Fitting a nanobody to a helical face of a tetracyclin repressor-like domain

A surface made of oily side chains interspersed with charged ones poses a chemical problem: how can a binder cover the oily parts without stranding the charges? Our target, a tetracyclin repressor-like C-terminal domain-containing protein from Halopseudomonas pachastrellae, presents such a surface, mostly on helices. Our binder is a nanobody, with three variable loops, CDR1 to CDR3. All structures and effects here come from computation, not experiment.

Target sequence: MHVVSPSLVSPEQRFAAALKQAQAAGEIRPEVDCDRLARLLQAQVIGLRCFTERATDAAHFVELAEDMGALLATYLTP

Starting nanobody: QVQLVESGGGLVQAGGSLRLSCAASGSIFIFAVRGWYRQAPGKQRELVAAIVLEDLTSYADSVKGRFTLSRDNAKNTVYLQMNSLKPEDTAVYYCNVRFRDQYWGQGTQVTVSS

Numbering runs sequentially along each chain, without an antibody scheme. Every mutation is in the nanobody, and each variant is built on and compared with the best design so far.

Problem: What happens with F29I in CDR1, Y59H in CDR2 and R98Y in CDR3?

Solution: The variant scores about level with the start. Ile29 loses phenylalanine's contact with the target's Leu76, and His59 remains peripheral. Tyr98 leaves target Val62 and rests against target Glu66 without arginine's salt bridge. New contacts from the binder's Phe31 may compensate. The starting design stays.

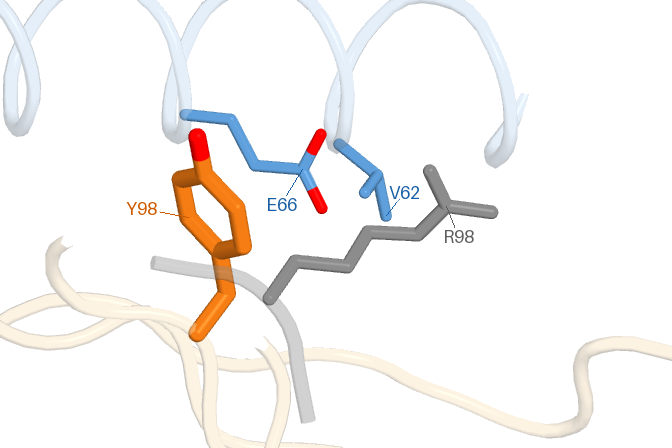
R98Y beside target Val62 and Glu66, with the old side chain gray, the new one orange and target residues blue. Each close-up shows one of several predicted models, with close polar atoms joined by dashes; some don't hold up in repeat predictions, and the text doesn't count them.

Problem: How do I28V and V33I in CDR1 fare with Q102S in CDR3?

Solution: They are predicted to be tolerated, without gain, and are not kept. Binder positions 28 and 102 make no lasting contact before or after. Ile33 retains the target's Ala65 and Glu66 but loses Val62, so its extra carbon adds no reach.

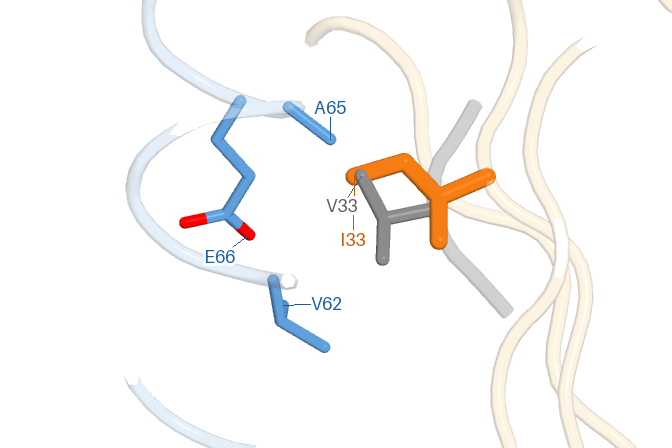
V33I with target Val62, Ala65 and Glu66.

Problem: Suppose V33I comes with I30L in CDR1 and L56I in CDR2?

Solution: Predicted binding is essentially unchanged. Leu30 newly reaches the target's Phe15, while Ile56 keeps Val45, Arg49 and Phe61 but drops Leu48. These isomer swaps seem merely to redistribute contacts, and we stay with the start.

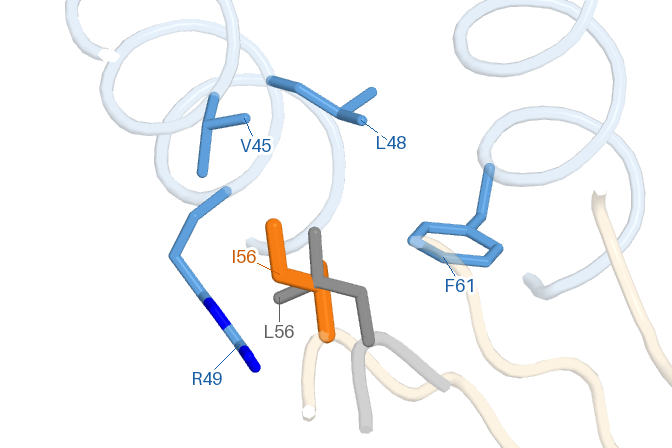
L56I with target Val45, Leu48, Arg49 and Phe61.

Problem: What about Y59F together with R98N?

Solution: The pair performs like the start in silico and is set aside. Phe59, like tyrosine, only grazes the target's Ala58. Asn98 hydrogen-bonds to target Glu66, so a neutral amide may stand in for the salt bridge.

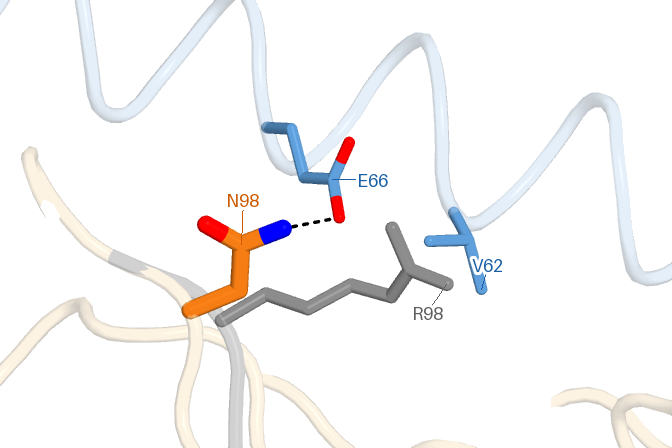
R98N near target Val62 and Glu66.

Problem: What follows from D55V and L56I, neighbors in CDR2?

Solution: The score hardly moves, so neither is retained. Val55 trades aspartate's salt bridge with the target's Arg49 for nonpolar contact with Val45, apparently a fair exchange. Ile56 keeps all of leucine's partners this time.

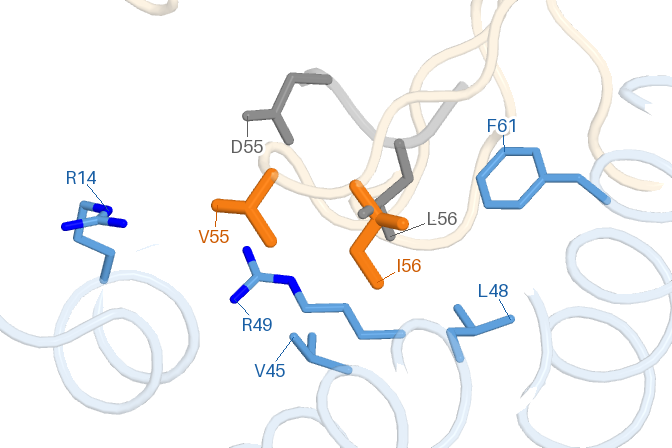
D55V and L56I with target Val45, Leu48, Arg49 and Phe61.

Problem: How does the complex respond to L53N in CDR2 plus R98V?

Solution: Its predicted stability is about the same, and the start remains our reference. Asn53 only brushes the target's Val45, against which leucine packed. Val98 touches target Glu66 but cannot pair with its charge, suggesting that this salt bridge is dispensable here.

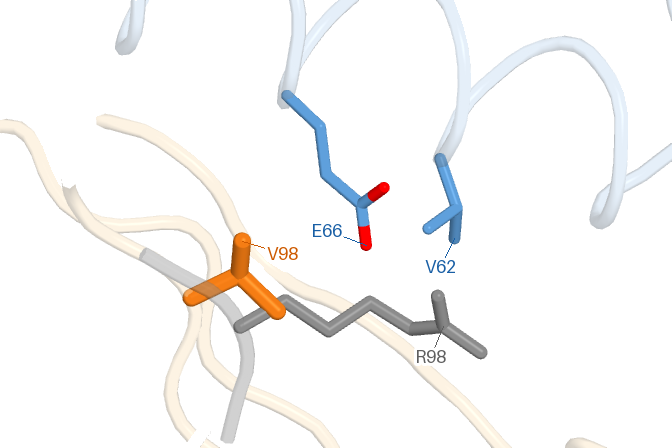
R98V near target Val62 and Glu66.

Problem: What if we introduce two tryptophans, D55W and L56W?

Solution: The variant underperforms in silico and is dropped. Trp55 lies against the target's Val45 and Arg49 without a salt bridge, and Trp56 keeps only Phe61. The nanobody shifts, and its framework Leu47 leaves target Ala58 and Val62. The two rings together are probably too bulky.

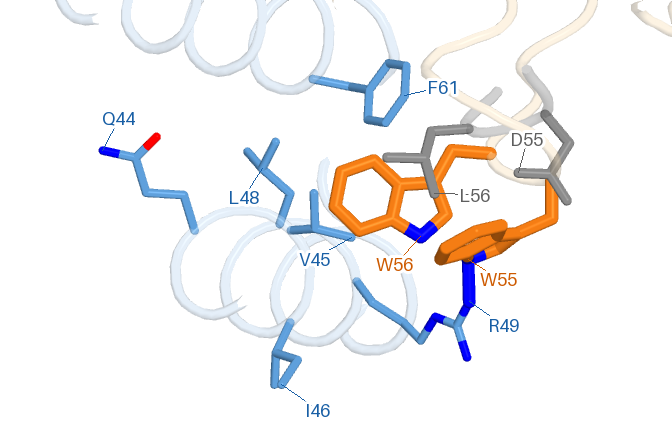
D55W and L56W with target Val45, Leu48, Arg49 and Phe61.

Problem: Where do L53M and S58I, both in CDR2, leave us?

Solution: They score on a par with the start, which stands. Flexible Met53 adds the target's Phe15 to Val45, and Ile58 meets target Ala58 and Phe61 as serine did. The binder's Phe29 and Ala50 lose contacts, perhaps cancelling any gain.

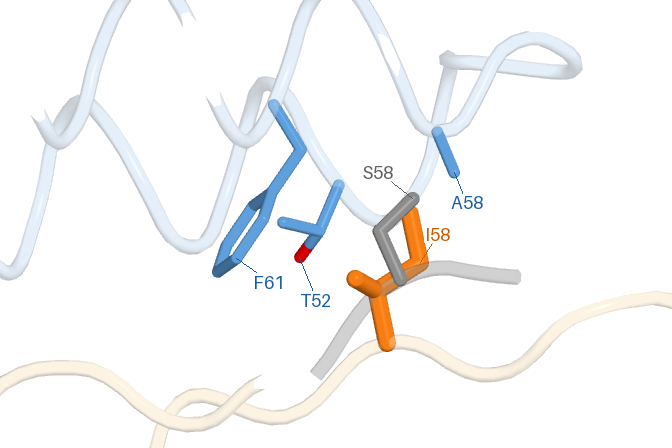
S58I with target Thr52, Ala58 and Phe61.

Problem: What is the effect of F31I, V33D and Y59D?

Solution: The combination is predicted to be damaging and is discarded. No reliable pose emerges, so we can only reason from the old contacts. Isoleucine removes the ring that met the target's Leu41 and Leu72, while Asp33 would put a negative charge beside target Val62, Ala65 and the like-charged Glu66. Either could hurt, and Asp59 cannot be excluded.

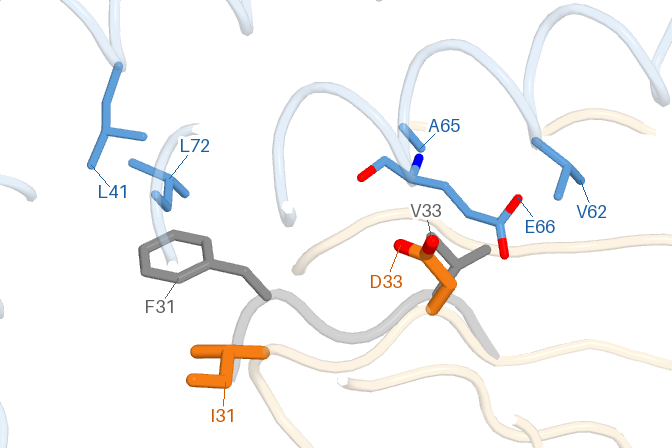
F31I and V33D laid onto the earlier pose, with target Leu41, Val62, Ala65, Glu66 and Leu72.

Problem: How does a run of CDR2 mutations, E54D, D55S and L56V, perform?

Solution: It scores above the start and becomes the best design so far. Val56 keeps the target's Val45, Leu48, Arg49 and Phe61 with a smaller side chain. Ser55 gives up the salt bridge and only skims Val45 and Arg49, while Asp54, like glutamate, has no steady partner. Shorter side chains may let the loop settle, but the contacts do not explain the gain.

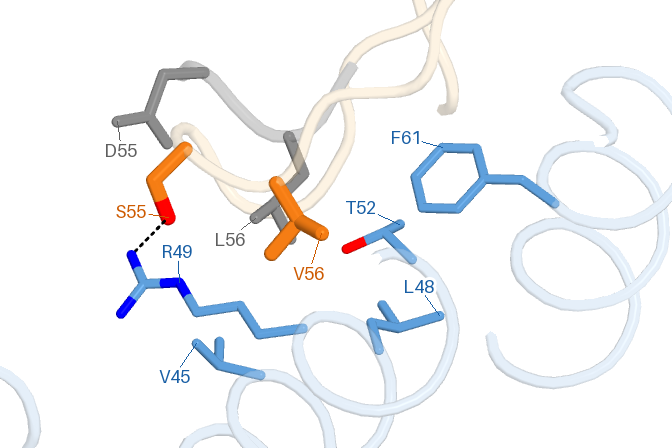
D55S and L56V with target Val45, Leu48, Arg49 and Phe61.

Problem: What do V33I, S58I and the CDR3 mutation R100A do on this background?

Solution: Their predicted effect is neutral, and none is carried forward. Ile33 again loses the target's Val62, Ile58 keeps only Phe61, and Ala100 gives up Leu76. CDR1 gains contacts with target Phe15 and Ala18, which may balance these losses.

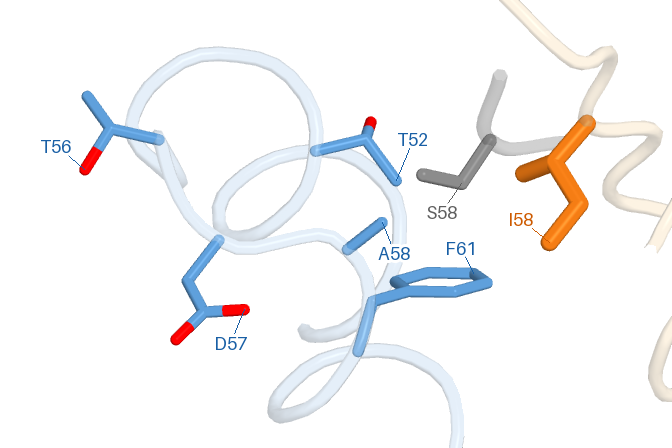
S58I with target Thr56, Asp57, Ala58 and Phe61.

Problem: What does F31W do alone?

Solution: It is predicted to stabilize the complex, and we keep it. Phenylalanine touched the target's Leu41 and Leu72. Tryptophan adds Gln44, Val45, Leu48, Met68 and Gly69, and hydrogen-bonds to the backbone of Ala65. Its larger ring seems to fill a nonpolar hollow between helices while offering an NH that phenylalanine lacks. The binder's Phe29 also gains target Leu19 and Leu72.

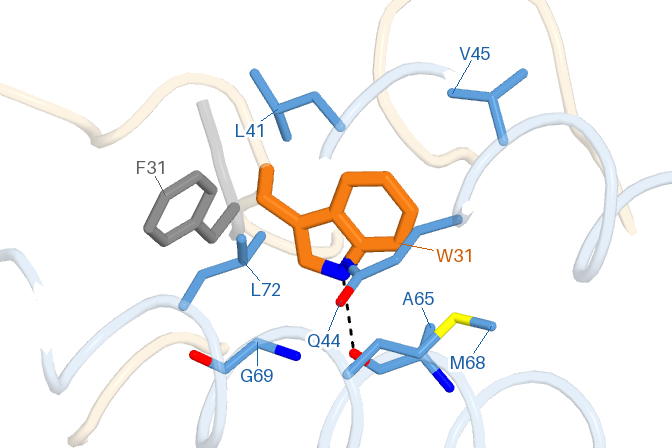
F31W with target Leu41, Gln44, Val45, Ala65, Met68, Gly69 and Leu72.

Problem: And S55A alone?

Solution: This variant is predicted to bind much more weakly and is rejected. In the best design so far, Ser55 now hydrogen-bonds to the target's Arg49, which alanine only grazes. The binder's Phe29 and Trp31 lose contacts too. Valine was tolerated earlier, but it packed against target Val45; alanine may fail because it supplies neither that packing nor a polar partner.

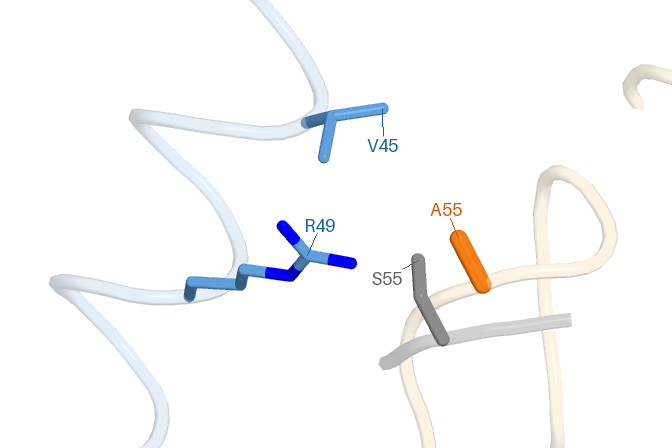
S55A with target Val45 and Arg49.

Problem: What comes of pairing S58F with R98Y?

Solution: The pair scores far below the best design so far and is dropped. Phe58 meets the same target residues as serine, Ala58 and Phe61, while Tyr98 forfeits the salt bridge to Glu66. Phe29 and Trp31 also lose some contacts. Since R98Y was tolerated earlier, crowding by Phe58 is plausible, though the background has changed.

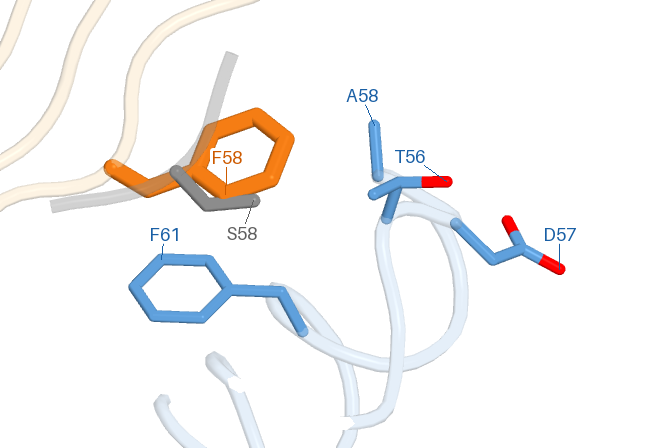
S58F with target Thr56, Asp57, Ala58 and Phe61.

Problem: How do S27F in CDR1 and R100I in CDR3 fare?

Solution: The variant outperforms the best design so far in silico and replaces it. Phe27 packs against the target's Glu27, where serine made a hydrogen bond. Ile100 trades arginine's contact with target Leu76 and hydrogen bond to the Thr77 backbone for nonpolar contact with Ala73. The binder's Asp54 also gains a salt bridge to target Arg14. Any of these could contribute.

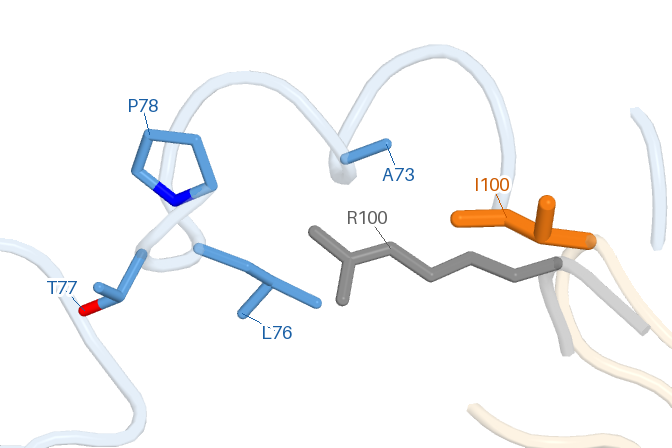
R100I with target Ala73, Leu76, Thr77 and Pro78.

Problem: What happens when F27L joins R98Q and F99E in CDR3?

Solution: They are predicted to destabilize the complex severely and are not kept. Leu27 still touches the target's Glu27, and Gln98 touches Glu66 without a salt bridge. Glu99 abandons target Gly69, Ala73 and Leu76, which phenylalanine covered. A charge suits that nonpolar patch poorly, making F99E the likeliest cause, though it is not isolated.

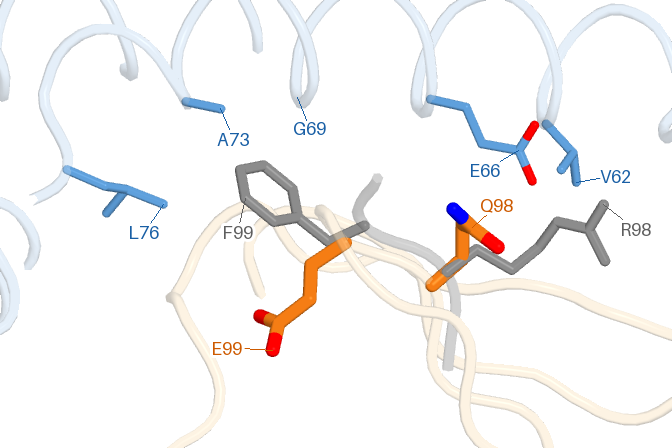
R98Q and F99E with target Val62, Glu66, Gly69, Ala73 and Leu76.

Problem: Consider F27H, F29M and S55G: what is the result?

Solution: Predicted binding is far weaker, so the best design so far stands. His27 gains a hydrogen bond to the target's Glu27, but Met29 keeps Leu76 while losing Leu19 and Leu72. Gly55 loses the bond to target Arg49, and Trp31 leaves Gln44, Val45 and Leu48. Given S55A, the missing hydroxyl could account for much of this.

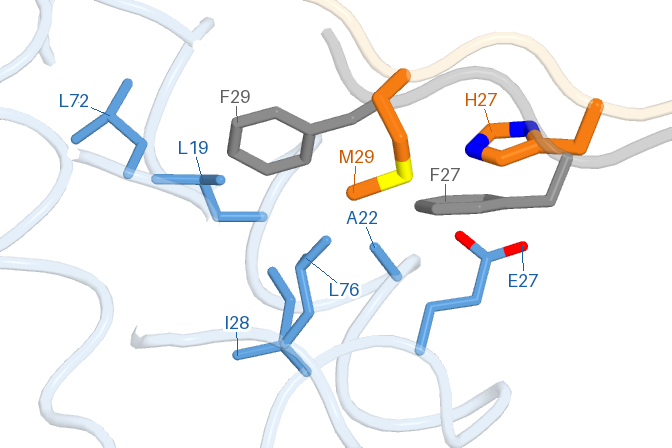
F27H and F29M with target Leu19, Glu27, Leu72 and Leu76.

Problem: What do F29Q in CDR1 and A50L in CDR2 bring?

Solution: The variant underperforms badly in silico, yields no trustworthy pose and is discarded. Glutamine would put a polar amide where Phe29 covers the target's Leu19, Leu72 and Leu76. Leucine might crowd target Phe61, which Ala50 already touches. We cannot separate the two.

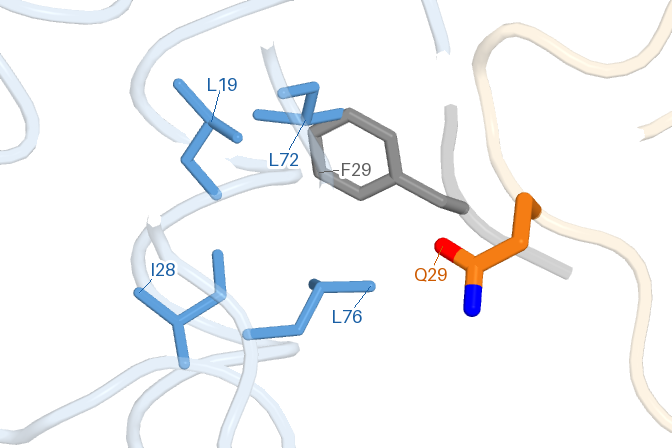
F29Q with target Leu19, Ile28, Leu72 and Leu76.

The best design overall carries S27F, F31W, E54D, D55S, L56V and R100I. It scores far above the start, with a confidently predicted interface.

Final nanobody: QVQLVESGGGLVQAGGSLRLSCAASGFIFIWAVRGWYRQAPGKQRELVAAIVLDSVTSYADSVKGRFTLSRDNAKNTVYLQMNSLKPEDTAVYYCNVRFIDQYWGQGTQVTVSS

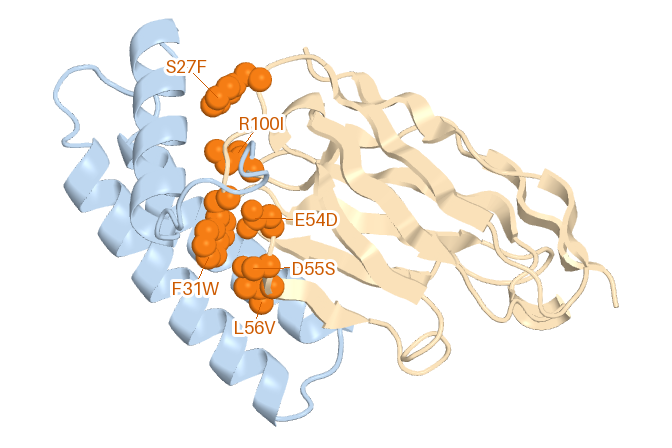
The final complex, with the target pale blue, the binder pale orange and side chains that differ from the start as orange spheres.

What, then, does this target want? The predictions favor aromatic side chains on its nonpolar helical surface: most clearly the binder's Trp31, with its backbone hydrogen bond, supported by Phe29 and Phe99 over the target's leucines. Compact binder residues, Val33, Ala50, Val56 and Ser58, suit the region around target Phe61 and Val62. Phe27 and Ile100 are favored as a pair.

For the target's charges, the predictions favor the hydroxyl of Ser55 beside Arg49. The binder's Asp54 pairs with Arg14 and its Arg98 with Glu66, although that last bridge was replaceable early on. Avoid alanine or glycine at binder position 55. On the less certain evidence of combined mutations, also avoid paired tryptophans at 55 and 56, leucine at 50, phenylalanine at 58, a smaller residue at 31, and polar or acidic side chains at 29, 33 and 99.